# Reading an antibody interface on a viral A-type inclusion protein

The target is a protein from Cytophagia annotated as a viral A-type inclusion protein, and the sequence here may be a single domain of it. The site is mostly helical and mixes methionines with many acidic side chains.

Target sequence: MIMKSNPFFHILLLLGLLASCKQSEETAVKELNDSVMTLHDELMPKTEQIIQLKGSLDSLSNGPDSVHVKKLIQSLDKADNEMMNWMHQFSIDSLSSMDFKAKISYLHEQLNKLKSVETFTDSTLNAANQYKK

The binder is an antibody Fv, which starts as: VH: EVQLVQSGAEVKKPGASVKVSCKASGYRFANITIHWVRQAPGQGLEWIGGIWPFFNLTKYRRKFQGRVTMTADTSTSTVYMELSSLRSEDTAVYYCTRRGGPDSPSGLAYWGQGTLVTVSS VL: DVQVTQSPSSLSASVGDRVTITCRSSQSLEFTKGRNLLSWYLHKPGKAPQLLIYGASNRASGVPDRFSGSGSGTDFTLTISSLQPEDFATYYCLQKLNEPLTFGQGTKVEIK

Predicted starting complex, target first:
């Protein structure tokens, strides 16, 4: 039994391979997007803590350790500003227009930037908490 | 004080839509994700989706994709969840919820009071 | 999607009993070193769910110390050291690491 090579069969095989590659990239984009948004959501309690600590420290800003207290408040302000700046520059519109490879690269870069925000935020909160004891 | 206050109970016919509101107060509304969770009678808790108001970004559980729309109005600090093409299986109590503050940062600590949506012919 | 499976589905217990509920995830829930995005909830009919445990092992504000959580990675446990009358409810675990967020099926704790 001899069957002629069917170009439709070759097209179906190619479409299957392309669909598999697309699904793998879609999964990678989803995992990176989830990581970025999860880290964002985990950082938000820390920015609420910044507000609480600034309020507590403000009552001490005219006391005997005023220079140190004002520096702590300034660092807390900087940490909140870094988070807000990250949020303003994270571009949902730009992301939606990217191909999968560009999305992966962008999301990796954004995750790394957000990890840097976390590191500074944690250091700043630790210093303020140690001061309050 | 963080509060989430939802709109009142709704009775709908199959095929209709329902739009439930969740008014938030006591925090920077745009910065915090709001999630929607439901419980049908005799069933467990089910995540429907979430909205990040600052980004106007939504994520939905696949089974609701195409039937649910979540929106946020930052001027009124209110999130809306609209569910269309209602079926009897959509009869449930619908909750909005957000993560806790510094004392419980990774859990869903704040919940609306719930909105009963009843779908009956 | 991350699967989260609770065991048992239900149990009968008396006031004063020690109760243990397990939650198993199909993937590790560790987000960063030592930080597992798994939480436990108590739910009673007519009330909103109540957060009991966040980060696998941290008690939420106002939660009695008879409630404790343990575990990491994929295996997690909620323990009630001495069951009280108000503890008869349905308990849920939730993973918040990956979307969709997924609840366990629930564990109904009933009076014996």
């Amino acid at each position: 039994m001899i069957m002629k090579s069917n170009p439709f069969f070759h097209i179906l095989l190619l479409l299957g391979l392309l669909a598999s590659c697309k699904q793998s990239e879609e999964t990678a984009v989803k995992e990176l997007n989830d990581s970025v948004m999860t880290l964002h959501d985990e950082l938000m309690p820390k920015t609420e803590q910044i507000i609480q600590l600034k309020g507590s420290l403000d009552s001490l800003s005219n006391g005997p350790d005023s220079v140190h207290v004002k520096k702590l408040i300034q660092s807390l302000d900087k940490a909140d500003n870094e988070m807000m700046n990250w949020m303003h520059q994270f571009s949902i519109d730009s992301l939606s227009s990217m191909d999968f490879k560009a999305k992966i690269s962008y999301l990796h870069e954004q995750l790394n930037k957000l990890k840097s925000v976390e590191t500074f935020t944690d250091s700043t909160l630790n210093a303020a908490n140690q001061y309050k004891k | 004080e963080v509060q989430l206050v939802q709109s009142g109970a709704e009775v709908k016919k199959p095929g209709a839509s329902v739009k439930v509101s969740c008014k938030a107060s006591g925090y920077r509304f745009a910065n915090i994700t709001i999630h929607w969770v439901r419980q049908a009678p005799g069933q467990g808790l089910e995540w429907i989706g979430g909205i990040w108001p600052f980004f106007n970004l939504t994520k939905y559980r696949r089974k609701f994709q195409g039937r649910v729309t979540m929106t946020a109005d930052t001027s009124t600090s209110t999130v809306y969840m609209e569910l269309s093409s209602l079926r009897s299986e959509d009869t449930a109590v619908y909750y909005c919820t957000r993560r806790g503050g510094p004392d419980s940062p990774s859990g869903l600590a704040y919940w609306g009071q719930g909105t009963l949506v009843t779908v009956s012919s | 999607d991350v699967q989260v499976t609770q065991s048992p589905s239900s149990l009968s217990a008396s006031v004063g009993d020690r109760v243990t509920i397990t939650c198993r995830s199909s993937q590790s829930l560790e987000f960063t070193k030592g930080r597992n995005l798994l939480s436990w909830y108590l739910h009673k009919p007519g009330k909103a769910p109540q957060l009991l445990i966040y980060g696998a092992s941290n008690r939420a504000s106002g939660v009695p110390d008879r409630f404790s959580g343990s575990g990491s990675g994929t295996d997690f446990t909620l323990t009630i050291s001495s069951l009280q009358p108000e503890d008869f409810a349905t308990y849920y675990c939730l993973q918040k690491l990956n979307e969709p967020l997924t609840f366990g099926q629930g564990t109904k704790v009933e009076i014996k």

Every structure here is computed, and every binding outcome is judged from those predicted structures, not measured. Numbering runs sequentially along each chain. Binder residues are labelled VH or VL, and all others belong to the target.

In the starting model, VH Trp52, VH Phe54 and VH Phe55 cover a patch around Met37 and Met87. CDR-H3 crosses Pro45, while the VL loops follow the helix from Lys30 to Glu42 and reach over to Glu118. This design serves as the current lead until a variant outranks it.

## CDR-L3 and CDR-H3 along the helix

Trial 1 puts threonine in place of VL Glu99, which, from what the model says, likely enhances binding. The glutamate sits close to Asp34, pairing two negative charges. Threonine keeps the backbone hydrogen bond to Lys30, rests against Asp34 and bonds to it through both backbone and side chain. Trading repulsion for a compatible polar group probably explains the gain, and this variant becomes the current lead.

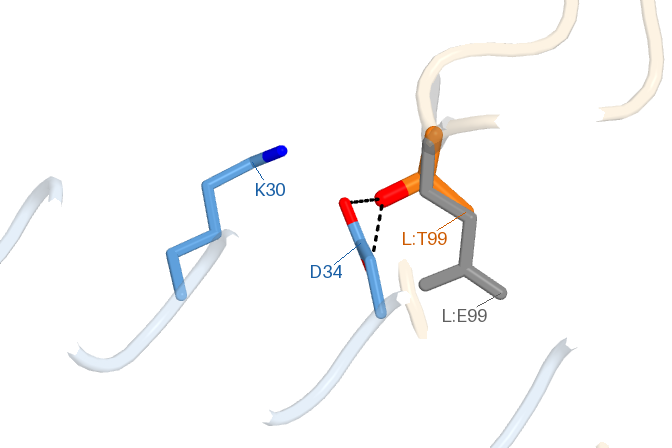
Threonine (orange) in place of VL Glu99 (gray), with the target's Lys30 and Asp34 in blue. Throughout, dashed lines are the polar contacts of just the one model drawn; the text follows the consensus of the predictions, so the two can differ.

Trial 2, glutamine in place of VH Pro105, is flagged for lower predicted affinity. The proline lies against Pro45, whereas glutamine finds no lasting partner. A small, rigid ring may both fit this surface and steady CDR-H3, so the proline stays.

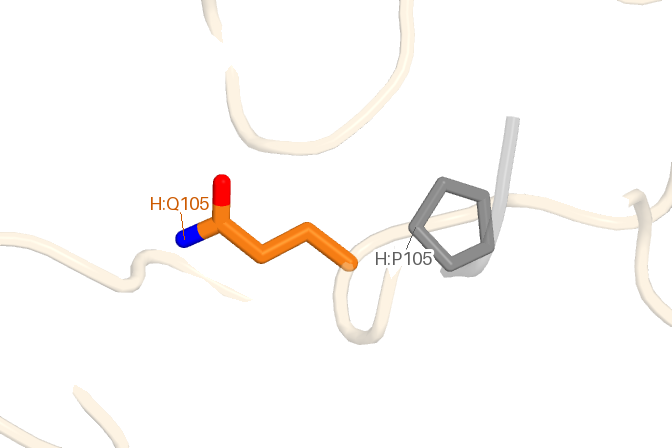
Glutamine in place of VH Pro105, with the earlier binder laid onto the new pose and no target residue near enough to draw.

## CDR-L1 and the surface around Glu42

Trial 3 brings arginine in place of both VH Ser106 and VL Phe31. In the current lead, the pair seems unfavorable to predicted binding. VH Arg106 presses on Glu42, which the serine only grazes. VL Arg31 forms salt bridges with Glu42 and Glu118 but gives up the phenylalanine's contact with Thr38 and Leu39. The new charge pairs may not repay that lost packing, though neither mutation is tested alone.

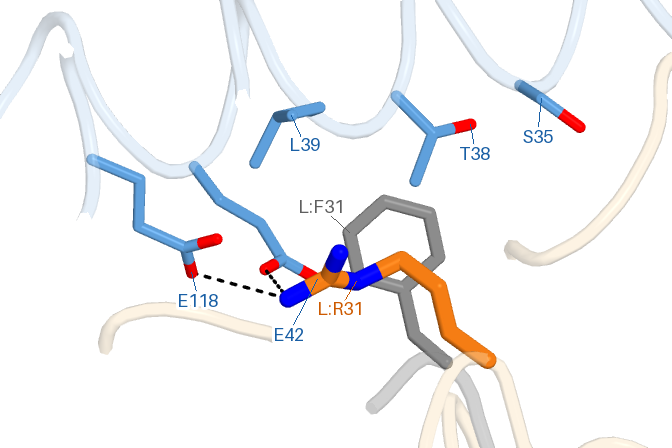
Arginine in place of VL Phe31, with Thr38, Leu39, Glu42 and Glu118.

Trial 4 has proline in place of VH Ser106 and asparagine in place of VL Phe31. The computed verdict on binding is much worse. The proline holds no contact, and the asparagine leaves Thr38 and Leu39 and only brushes Glu42. The salt bridge to Glu118 also passes from VL Arg35 to VL Lys33. Two setbacks without VL Phe31 suggest that its ring matters, although VH Ser106 changes in both.

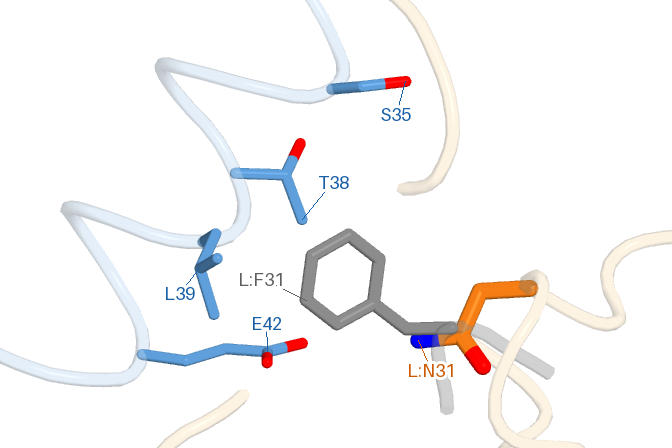
Asparagine in place of VL Phe31, with Ser35, Thr38, Leu39 and Glu42.

Trial 5 combines serine in place of VH Asn31 with lysine in place of VL Leu37. According to the model, this likely leaves binding about the same. The shorter serine loosens the asparagine's contact with Met44. Where leucine simply leans on Glu42, lysine forms a salt bridge with it and lies along Thr38. A loss and a gain may cancel, or both may be small, and neither mutation is kept.

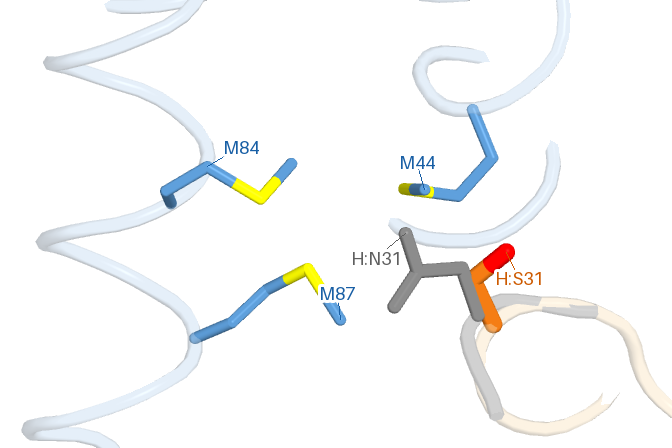
Serine in place of VH Asn31, with Met44, Met84 and Met87.

## Asp34 and the methionine patch

Trial 6, valine in place of VL Thr99, registers a large drop in predicted affinity. Valine has nearly the shape of threonine, with a methyl where the hydroxyl would be. The backbone bond to Lys30 survives, but this position's contacts with Asp34 disappear. A plausible reading is that a wholly nonpolar side chain suits this charged spot poorly.

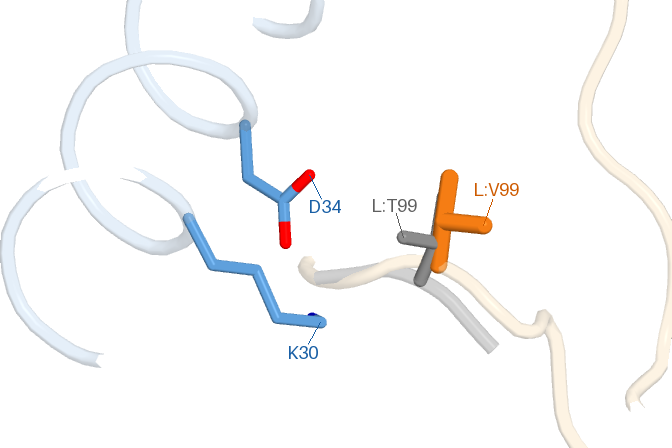
Valine in place of VL Thr99, with Lys30 and Asp34.

Trial 7 sets threonine in place of VH Phe54 and tyrosine in place of VH Gly100, a combination that appears unfavorable to modelled binding. The phenylalanine covers Met87 and His88, while threonine scarcely reaches Met87. Tyrosine adds packing against Met44 and Pro45 that glycine cannot offer, but nearby VH Pro102 loses Gln49. The cost could come from the missing CDR-H2 ring, from a less flexible CDR-H3, or from both.

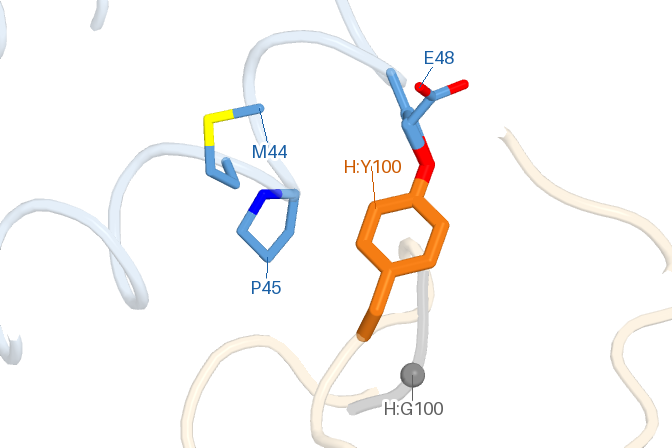
Tyrosine in place of VH Gly100, with Met44, Pro45 and Glu48.

Trial 8 uses histidine in place of both VH Trp52 and VH Pro102, and the verdict on predicted binding is steady. VH His52 still meets Met37 but hydrogen-bonds to His40 instead of Asp41. VH His102 gives up Glu48 and adds a hydrogen bond to its contact with Gln49. Histidine can both pack and bond, which may make these even exchanges. The current lead is unchanged.

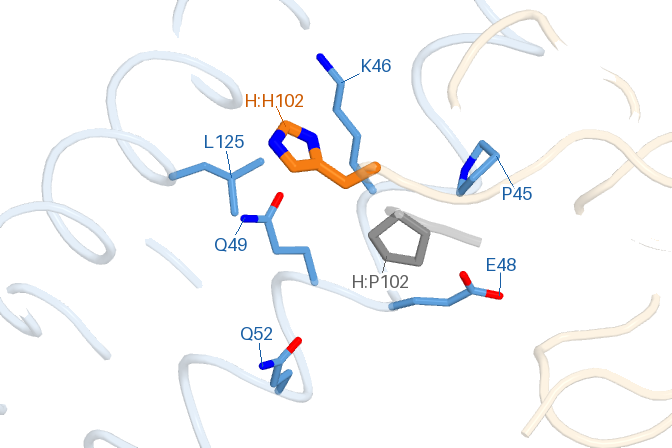
Histidine in place of VH Pro102, with Pro45, Lys46, Glu48, Gln49 and Gln52.

## The VL loops and the acidic face

Trial 9 puts aspartate in place of VL Leu37, which the model says likely diminishes binding sharply. The leucine's contact with Glu42 is gone, and aspartate only skims Thr38. Elsewhere, VH Trp52 loses packing against Asp41 and VH Leu57 against Met37, although VL Arg35 gains a salt bridge to Glu42. Since lysine is tolerated here in trial 5, the likely problem is specifically a negative charge beside Glu42.

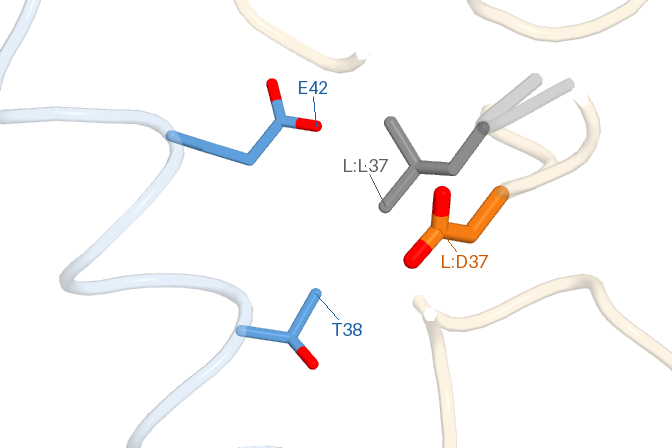
Aspartate in place of VL Leu37, with Thr38 and Glu42.

Trial 10, with methionine in place of VH Phe54 and alanine in place of VL Arg35, is flagged for far lower predicted affinity. It removes both the ring over Met87 and His88 and the charge that pairs with Glu118. The model cannot place this variant reliably, so its contacts cannot be read. Weakening two separate anchors at once is one possible cause.

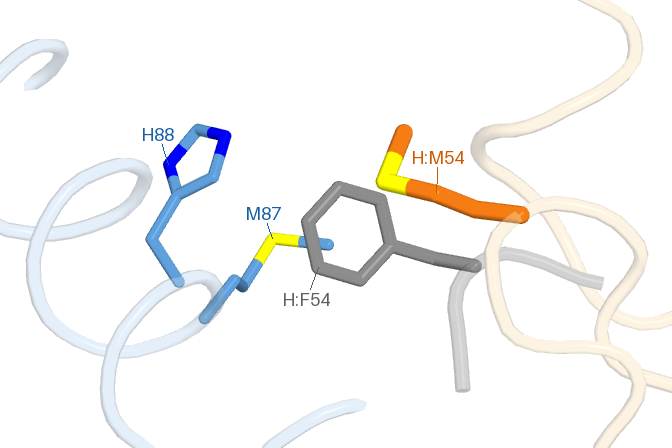
Methionine in place of VH Phe54, with the variant laid onto the earlier design's pose beside Met87 and His88.

Trial 11 introduces tyrosine in place of both VH Ser106 and VL Thr99, which seems inconsequential for predicted binding. VH Tyr106 reaches farther than serine, contacting Glu42 and hydrogen-bonding to Lys46. VL Tyr99 retains both backbone bonds, and its side chain bonds to Asp41 instead of Asp34. The contacts do not explain why these additions bring no gain, and the pair is set aside.

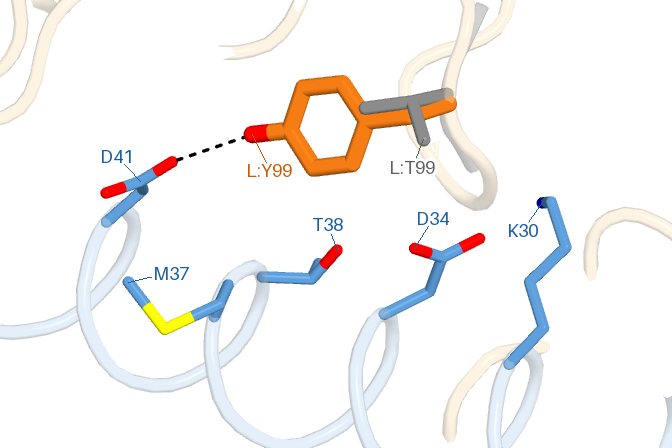
Tyrosine in place of VL Thr99, with Lys30, Asp34, Met37, Thr38 and Asp41.

Trial 12 has valine in place of VL Glu30 and isoleucine in place of VL Lys96. The computed binding verdict is improved. VL position 30 makes no lasting target contact before or after, and VL position 96 goes from grazing Thr38 and Glu42 to grazing only Thr38. The benefit is probably indirect: VH Arg28 gains a hydrogen bond to Thr47, VH Ser106 gains one to Glu42, and VH Ile32 meets Met44, though contacts with Met37 and Asn33 are lost elsewhere. Both mutations join the current lead, with their separate shares unknown.

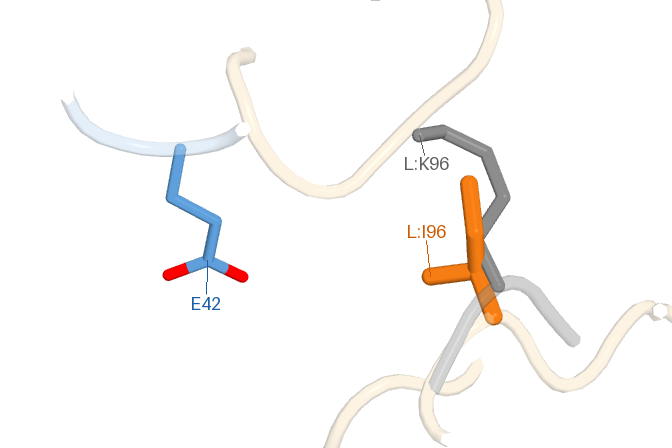
Isoleucine in place of VL Lys96, with Glu42.

Trial 13 pairs lysine in place of VL Arg35 with serine in place of VL Thr99. Going by the model, they likely have little effect on binding. Lysine preserves the salt bridges that arginine now makes with Glu42 and Glu118, and VL Thr32 gains a hydrogen bond to Glu118. Serine loses the Asp34 contacts just as valine does, so that loss alone may not explain trial 6. Its polarity, or the gains elsewhere, may make the difference. Neither mutation is carried forward.

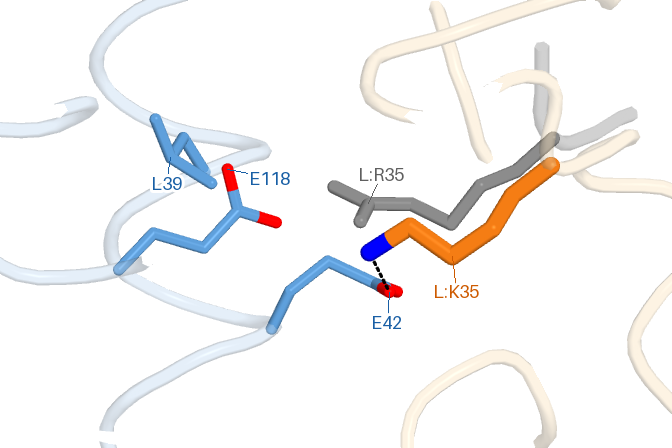
Lysine in place of VL Arg35, with Leu39, Glu42 and Glu118.

Trial 14, tyrosine in place of VL Asn98 and arginine in place of VL Thr99, comes out flat in predicted affinity. Both old side chains hydrogen-bond to Asp34. The tyrosine instead rests on Glu31 and Asp34, while the arginine keeps the backbone bonds, hydrogen-bonds to Thr38 and pairs with Asp41. VH Lys59 loses its salt bridge to Asp34, which may offset these gains. The current lead stands.

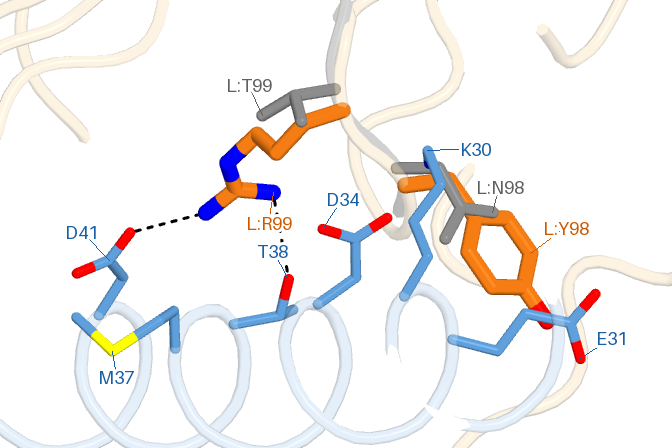
Arginine in place of VL Thr99 and tyrosine in place of VL Asn98, with Lys30, Glu31, Asp34, Thr38 and Asp41.

## The VH loops over Met44 and Met87

Trial 15 brings tryptophan in place of VH Ile32 and histidine in place of VL Asn98. In the current lead, they seem favorable to predicted binding. Tryptophan keeps the isoleucine's contacts with Met44 and Pro45 and extends to Glu48. Its neighbor VH Asn31 shifts from Met44 to His40 and Met87, and VH Phe55 picks up Trp86. The histidine loses the asparagine's hydrogen bond to Asp34. Broader packing by the large ring is an appealing explanation, but no variant isolates it. Both mutations are kept.

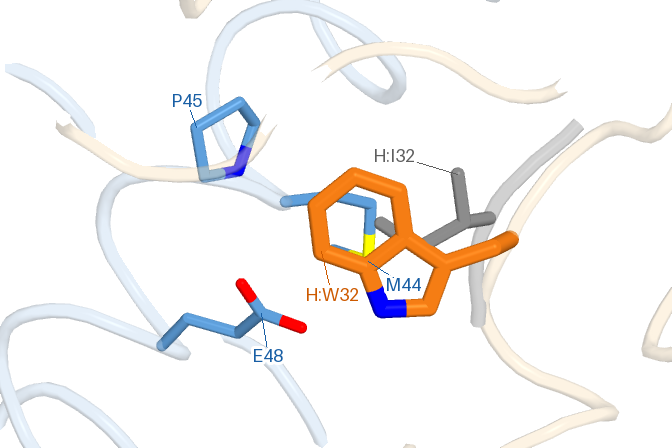
Tryptophan in place of VH Ile32, with Met44, Pro45 and Glu48.

Trial 16 sets histidine in place of VH Phe54 and leucine in place of VH Gly101, and the verdict is that modelled binding worsens. Histidine stays on Met87 and bonds to its backbone but loses His88. Glycine lightly touches Pro45 and Glu48, and leucine, for all its bulk, only skims Pro45. Every replacement of VH Phe54 accompanies a decline, which suggests a preference for the nonpolar ring, though a second mutation is always present.

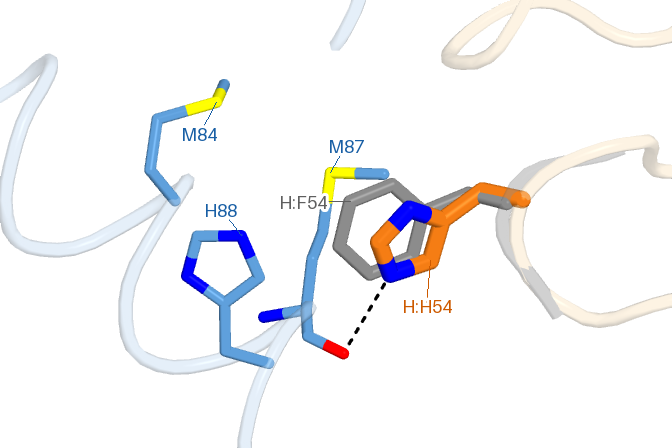
Histidine in place of VH Phe54, with Met84, Met87 and His88.

## The whole interface

The best design is the one from trial 15, which ranks far above the start and has a confidently predicted interface. It differs from the start at VH Trp32, VL Val30, VL Ile96, VL His98 and VL Thr99.

Final sequence: VH: EVQLVQSGAEVKKPGASVKVSCKASGYRFANWTIHWVRQAPGQGLEWIGGIWPFFNLTKYRRKFQGRVTMTADTSTSTVYMELSSLRSEDTAVYYCTRRGGPDSPSGLAYWGQGTLVTVSS VL: DVQVTQSPSSLSASVGDRVTITCRSSQSLVFTKGRNLLSWYLHKPGKAPQLLIYGASNRASGVPDRFSGSGSGTDFTLTISSLQPEDFATYYCLQILHTPLTFGQGTKVEIK

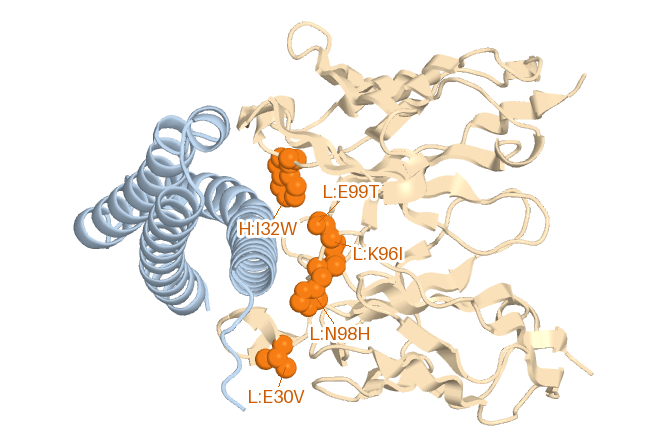
The final complex, with the target pale blue, the binder pale orange and the side chains that differ from the start as orange spheres.

On the target's nonpolar surfaces, the predictions favor rings. VH Trp52, VH Phe54 and VH Phe55 cover the patch around Met37 and Met87, VH Trp32 and VH Pro105 meet Pro45, and VL Phe31 lies over Thr38 and Leu39. Only the proline is tested alone, and VH Phe55 is never varied.

Along the acidic face, they favor polar or positive partners: threonine at VL position 99 beside Asp34, and arginine or lysine at VL position 35 by Glu42 and Glu118. VH Arg28, VH Lys59 and VH Arg98 add modelled salt bridges to Asp80, Asp34 and Glu48, respectively.

The predictions argue against acidic side chains at VL positions 37 and 99, valine at VL position 99, and giving up VH Phe54, VH Pro105 or VL Phe31. Extra polar contacts often bring no predicted gain, so the favored approach is to preserve ring packing and keep negative charges away from the target's own.